Stepwise changes to a minibinder against a gp53-like protein

The target was a gp53-like domain-containing protein from Blautia.

Target sequence: VQNSALGGRAIQSGRVTITPKPNEPTMKRVTFPKPFKDKADVILTPITSVPGTTVQGVGTDNNTKDGFDAYVKRTNSTETILTWVAIGPM

Starting binder: MSNLSPEEAADYLEIALKYAIGFGPEFILNIAAAARSLILQSSFPKKYKKRLKKALRNTKKAVKKLKKVAKKKGSPDEDMYLDVEDIIDDALAQ

Modelled complex:
């Protein structure tokens, strides 16, 4: 958790690991270490050497002040680490 | 990826990389990894890849100094700063 000189916004970051079902968007909820005052914008990216082929996509949903749902779609079931960076009011 | 435009993502990560220097190697690592991931994507615009690479080069300079301090103090943070340098180097080679 980072206090911010960003005009009332803060930045938090972390990682989430998902074991995907092959070819099916697979979800895991991320809870922020410290809740924002309101919904945060989230950048979600996979740590992978095969972007766009085996790791087909990532996404966020149900973004709230307390967290978000991280999704990954992958062609196999290999454990996939996603990095997240959240920016929001605090 | 996210609901943010490529411009918004680049703007946030540039700012995040700048401020991460004061918050320790795990925070820097997470932000650098996110930047690397965007640079690897063929669909991410070259203009913003170039901006992120410039920000990563500046981050690497700061990390080298942090790594030296960690080494002098015998801090386990040295290993994480090495990991940060590795991620940045990989991103810059793209």
């Amino acid at each position: 958790v980072q206090n911010s000189a960003l005009g009332g916004r803060a930045i938090q970051s972390g990682r989430v690991t998902i074991t995907p079902k092959p070819n099916e968007p697979t979800m895991k909820r991320v809870t922020f270490p410290k809740p924002f005052k309101d919904k945060a914008d989230v950048i979600l990216t996979p740590i992978t050497s095969v972007p766009g082929t085996t790791v087909q996509g990532v996404g966020t949903d149900n973004n709230t002040k307390d967290g978000f749902d991280a999704y990954v779609k992958r062609t196999n079931s290999t454990e996939t680490i996603l990095t997240w960076v959240a920016i929001g009011p605090m | 990826m996210s609901n943010l435009s490529p411009e918004e993502a680049a703007d946030y990560l540039e700012i995040a990389l700048k401020y991460a220097i004061g918050f320790g190697p795990e925070f820097i690592l997470n932000i650098a990894a996110a930047a690397r991931s965007l640079i690897l994507q063929s669909s991410f615009p070259k203009k913003y890849k170039k901006r992120l690479k410039k920000a990563l080069r500046n981050t690497k300079k700061a990390v080298k100094k942090l790594k030296k301090v960690a080494k002098k103090k015998g801090s386990p943070d040295e290993d994480m700063y090495l990991d940060v340098e590795d991620i940045i180097d990989d991103a810059l080679a793209q």

All structures were computer models, and effects on binding were predicted by scoring them, not measured.

1. The first step made F23N and E26D. Binder F23, in helix 1, had grazed target Q2 and N3, while E26, in helix 2, had no lasting contact. Superior by the score, the variant became the working design. Neither new residue held a target contact, leaving the gain unexplained.

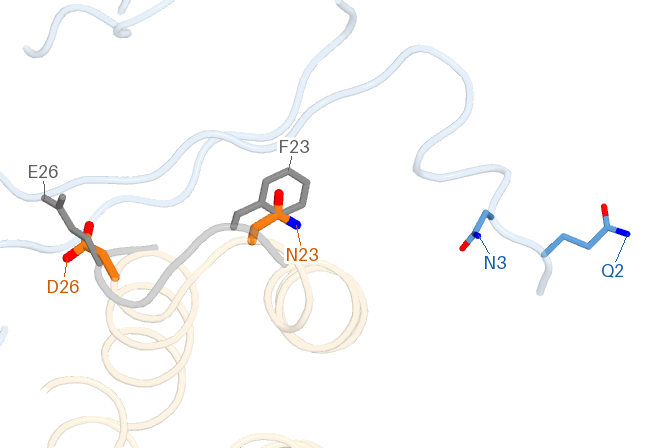
F23N and E26D near target Q2 and N3, with old side chains gray, new ones orange and target residues blue. Throughout, dashed lines are the polar contacts of just the one model drawn; a bond that most other predictions lack is treated as absent in the text.

2. Y19R was paired with R36V. Binder Y19, in helix 1, had no regular partner, and R36, in helix 2, had brushed target T48. The result was far inferior by the score and could not be placed reliably on the target. The old contacts were too slight to explain this.

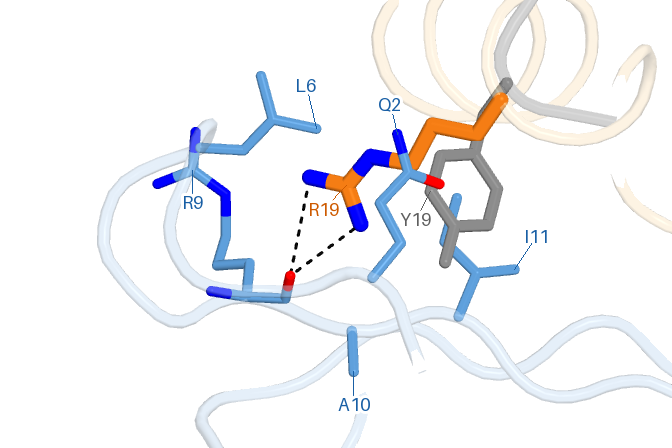
Y19R beside target L6, R9 and I11.

3. Helix 1 received A9L and Y19F. Of the old residues, only A9 had reached the target, lightly, at I43. The score rated this variant inferior. Binder L9 lay against target I43, and F19 against target N3 and L6, so added hydrophobic contact did not guarantee improvement.

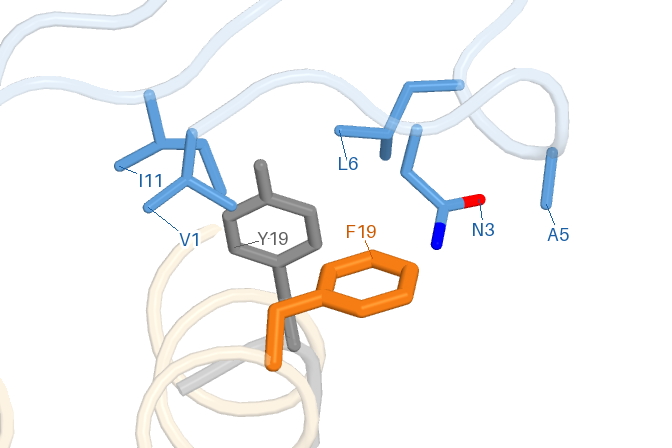
Y19F with target N3, A5 and L6.

4. M1R came with I31K. The binder's terminal M1 had skimmed target G59 and T60, and I31, in helix 2, had rested on target V85. By the score, the pair was far inferior. No dependable binding arrangement emerged, perhaps because lysine brought a charge onto a nonpolar strand surface.

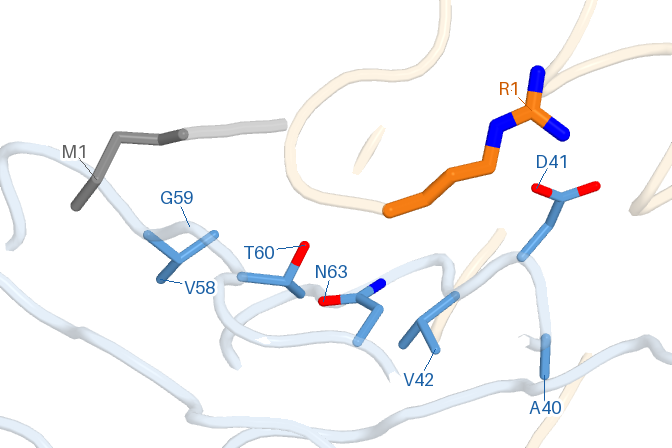
M1R overlaid on the earlier pose, near target G59 and T60.

5. I31Q and L40F altered helix 2, where I31 had covered target V85 and L40 had just reached target T48. This variant proved far inferior by the score. Its placement was uncertain. A polar amide may have suited the valine poorly, although the bulkier F40 could also have contributed.

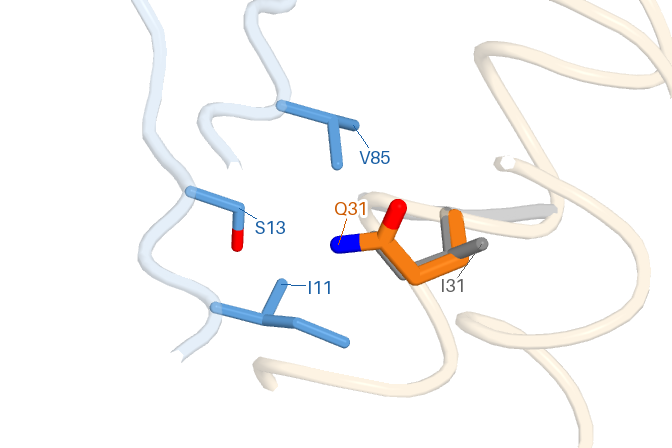
I31Q overlaid on the earlier pose, near target I11, S13 and V85.

6. N30E and I31L changed neighbors in helix 2. Binder N30 had hydrogen-bonded to target S13 and R15, beside the contact of I31 with target V85. The outcome was far inferior by the score, with no convincing docked position. Glutamate lacks asparagine's side-chain hydrogen-bond donor and leucine branches differently from isoleucine, so either might have spoiled the fit.

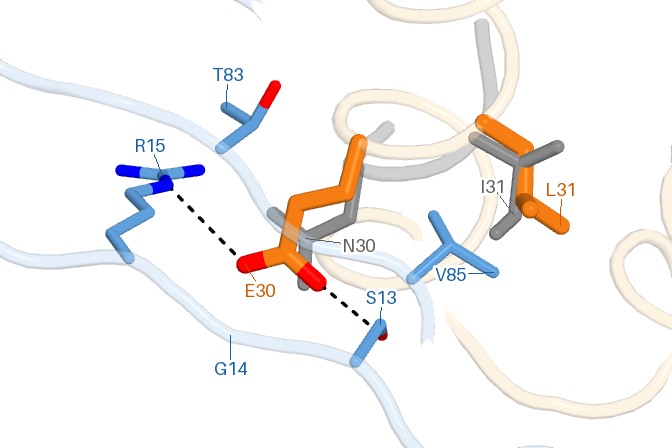
N30E and I31L facing target S13, R15 and V85.

7. This step combined I15P with N30M. Binder I15, in helix 1, had no persistent contact, whereas N30 had bonded to target S13 and R15. The combination scored as far inferior, and its position on the target was unresolved. Proline may have distorted the helix, and methionine probably could not replace the amide's hydrogen bonds.

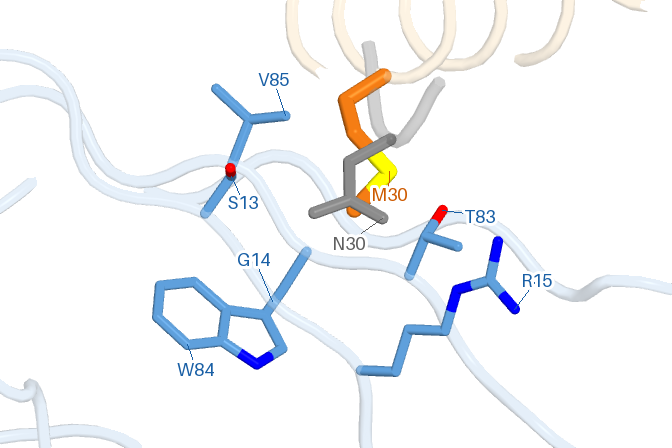
N30M among target S13, G14, R15 and T83.

8. M1Y accompanied Y12N. Binder M1 had lightly touched target G59 and T60. Y12, in helix 1, had hydrogen-bonded to target D41 and lain against D41, I43 and I87. The variant was far inferior by the score and lacked a reliable pose. Asparagine was probably too short to supply both the ring's packing and the hydroxyl's reach, though that change was not tested alone.

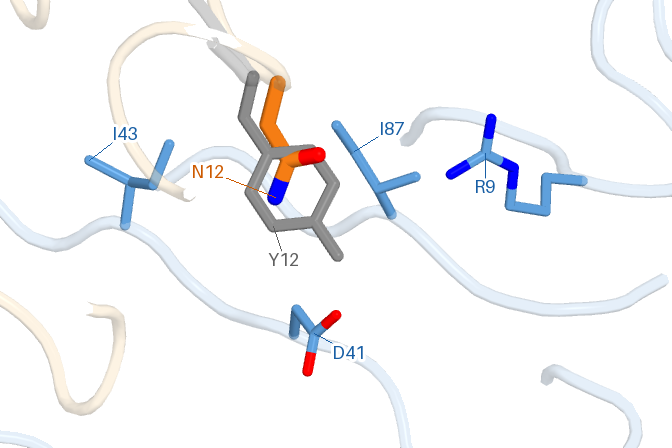
Y12N with target R9, D41, I43 and I87.

9. K18E in helix 1 and Y81L in helix 4 replaced residues with no sustained target contact. The score judged the pair superior, and both entered the working design. The new residues also stayed off the target, so any benefit was presumably indirect, through charge or helix packing.

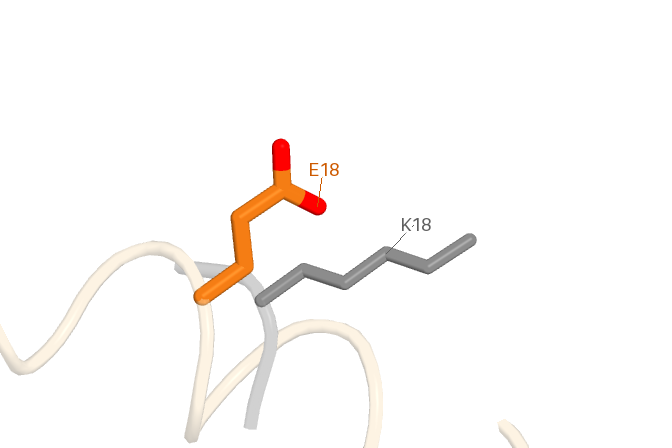
K18E, with no target residue close enough to draw.

10. F27M and N30W were made in helix 2. F27 had leaned on target V1, I11 and Q12, and N30 had bonded to target S13 and R15 while lying over S13 and G14. Far inferior by the score, the variant found no trustworthy placement. Tryptophan may have been too large for asparagine's close polar site.

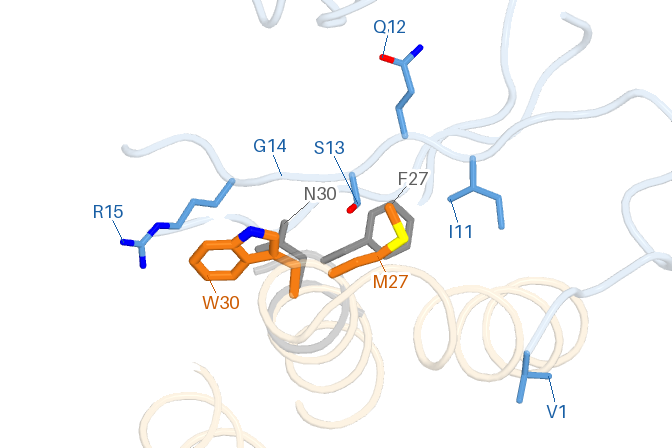
F27M and N30W near target I11, Q12, S13 and R15.

11. M1L was joined by I39V. Binder M1 had grazed target V58, and I39, in helix 2, had no stable contact. The variant was comparable by the score and was not kept. Neither replacement engaged the target, suggesting that these peripheral positions tolerated conservative changes.

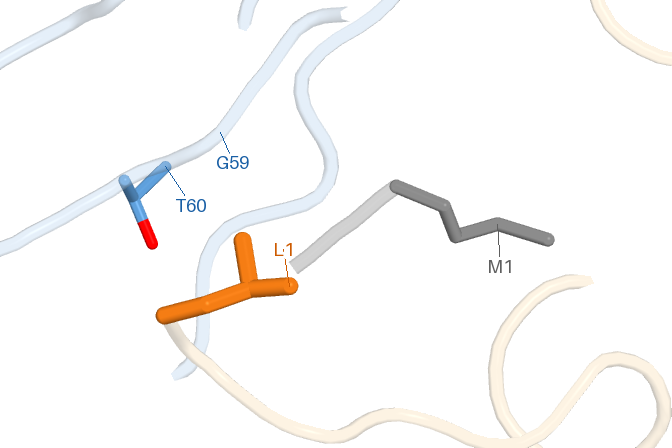
M1L near target G59 and T60, with the old binder overlaid on the new pose.

12. Next came S2R and F27W. Binder S2, in the opening loop, had hydrogen-bonded to the backbone of target V42, and F27 had met target V1, I11 and Q12. By the score, this was far inferior. R2 lost the bond, W27 kept target I11 and Q12, and binder I31 left target V85. The missing bond, or displacement by the larger ring, may have been responsible.

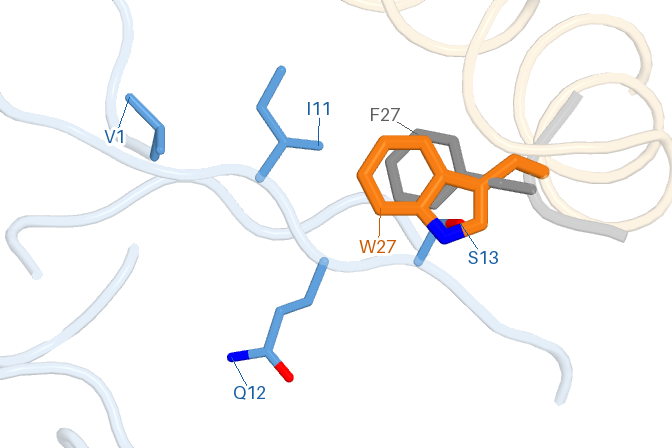
F27W beside target V1, I11, Q12 and S13.

13. S37N was coupled with Q41W. Binder S37, in helix 2, had sat against target T45 and bonded to the backbone of target P46, a residue that the binder's loop Q41 had brushed. The result was inferior by the score. N37 kept serine's contacts and added hydrogen bonds to target T45 and T83, while W41 covered target P46, P51, G52 and V55. However, binder Y12 lost target I43, suggesting that local gains had disturbed packing elsewhere.

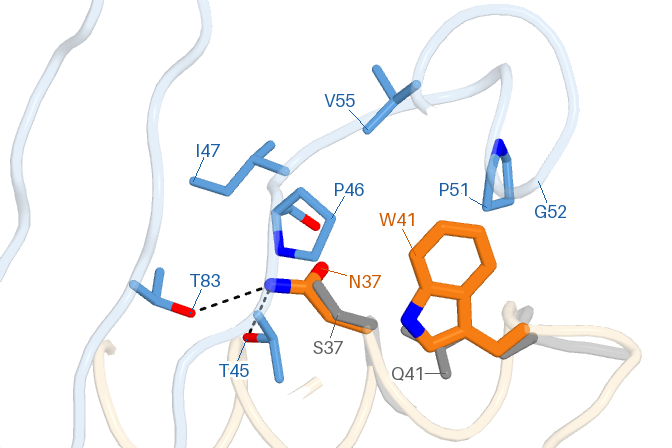
S37N and Q41W with target T45, P46, P51 and T83.

14. L4I and D83Q followed. Binder L4, in the opening loop, had rested on target D41 and I43, while D83, in helix 4, had no regular target partner. The pair was superior by the score and joined the working design. I4 kept the same partners and Q83 gained none, so the contacts did not reveal the cause.

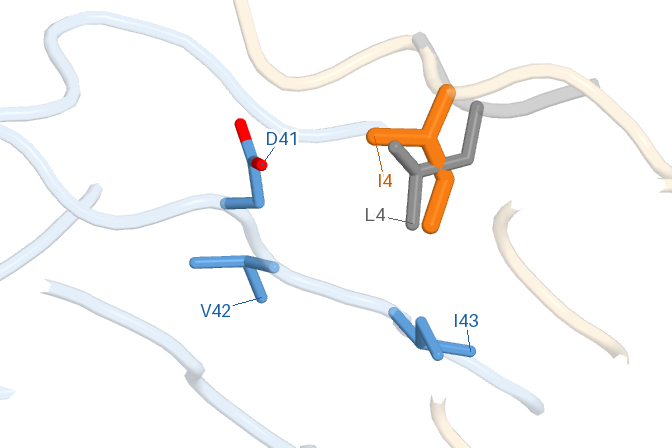
L4I against target D41, V42 and I43.

15. L13R went with S37T. Binder L13, in helix 1, had nestled against target I43 and V85, and S37 had engaged target T45 and the P46 backbone. The score marked the variant far inferior. It could not be docked with confidence. Arginine probably suited the hydrophobic patch badly, and threonine's extra methyl may have crowded the serine site.

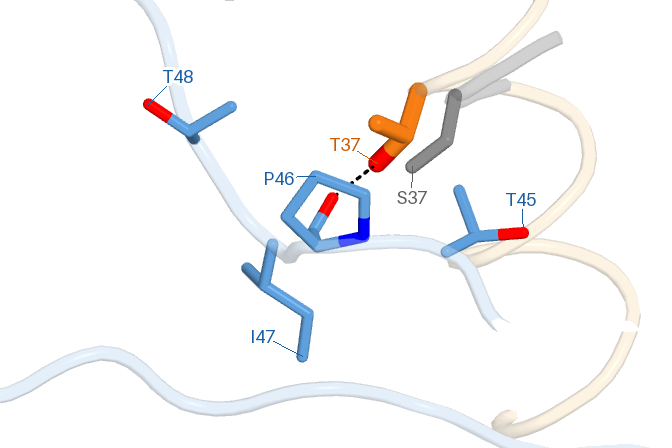
S37T near target T45, P46 and I47.

16. Helix 2 received N30H and A34Y. N30 had bonded to target S13 and R15 and touched G14 and T83, while A34 had skimmed target T45, T83 and V85. These changes were far inferior by the score, leaving no credible pose. The rings may have held the helix away from the target's strands.

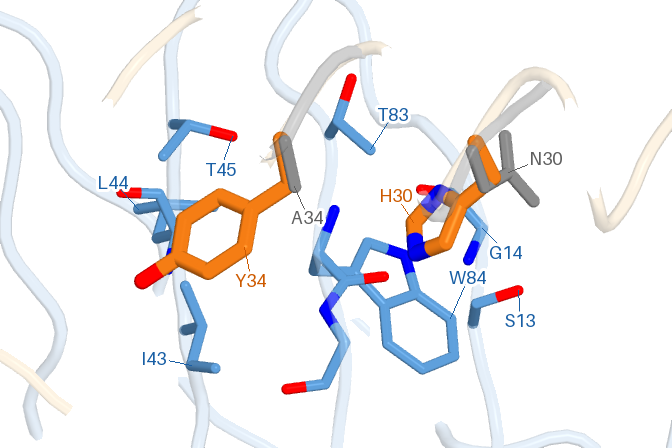
N30H and A34Y overlaid on the earlier pose, near target S13, T45, T83 and V85.

17. D26W was tried with S37L. Binder D26 had by now formed a salt bridge with target R15, and S37 still met target T45 and P46. The variant came out far inferior by the score, with its placement in doubt. Neither hydrophobic side chain could reproduce the old polar interaction, a plausible cause.

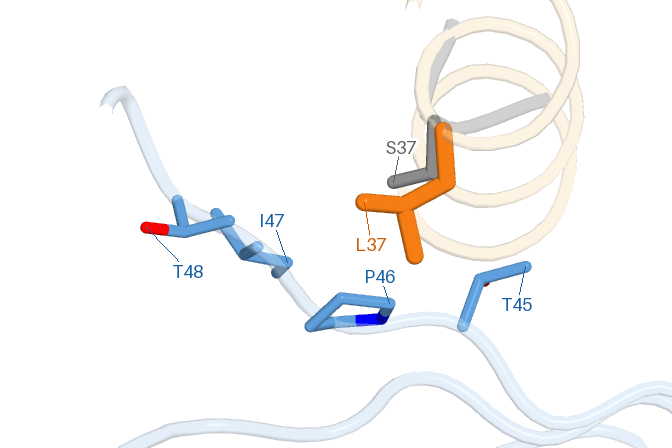
S37L overlaid on the earlier pose, near target T45 and P46.

18. A10V was combined with F27E. Binder A10, in helix 1, had no lasting contact, and F27 had lain on target I11. Superior by the score, this became the working design. V10 stayed off the target, E27 only grazed target S13, and binder N30 gained a backbone hydrogen bond with target T83. The ring was thus dispensable here, and helix 2 may have settled better, though neither change was isolated.

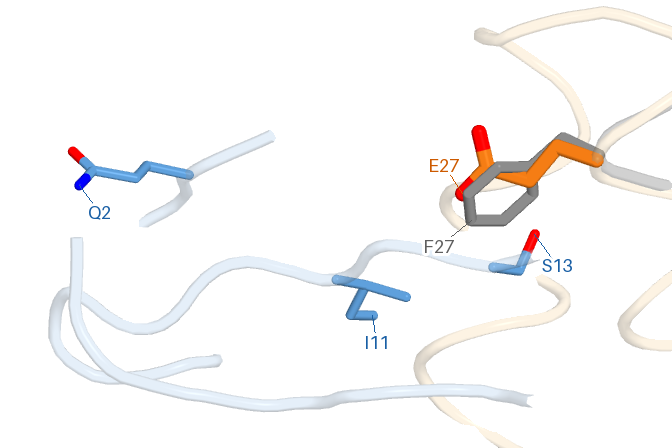
F27E near target Q2, I11 and S13.

The best design carried L4I, A10V, K18E, F23N, E26D, F27E, Y81L and D83Q. It was far superior to the start by the score, with a confidently predicted interface.

Final binder: MSNISPEEAVDYLEIALEYAIGNGPDEILNIAAAARSLILQSSFPKKYKKRLKKALRNTKKAVKKLKKVAKKKGSPDEDMLLQVEDIIDDALAQ

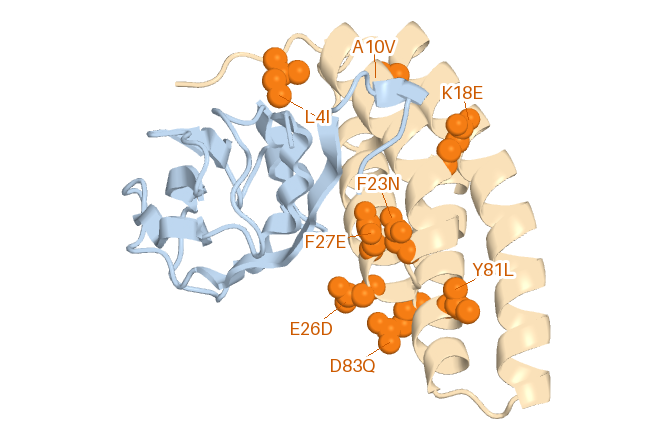
The final complex, with the target pale blue, the binder pale orange and changed side chains as orange spheres.

The predictions favored hydrophobic cover for the target's strands, with binder L13 on target I43 and V85, and Y12 laying its ring on target I43 and I87 while hydrogen-bonding to R9 and D41. Isoleucines at binder positions 4 and 31 added packing. Compact polar side chains were favored alongside: N30 for target S13 and R15, D26 for the charge of target R15, and S37 for the target's P46 backbone. The predictions disfavored variants with charge at binder position 13, a short residue at 12, greater bulk at 27, 34 or 37, or any tested replacement of N30 or I31. Because changes always came in pairs, these individual preferences remained inferences.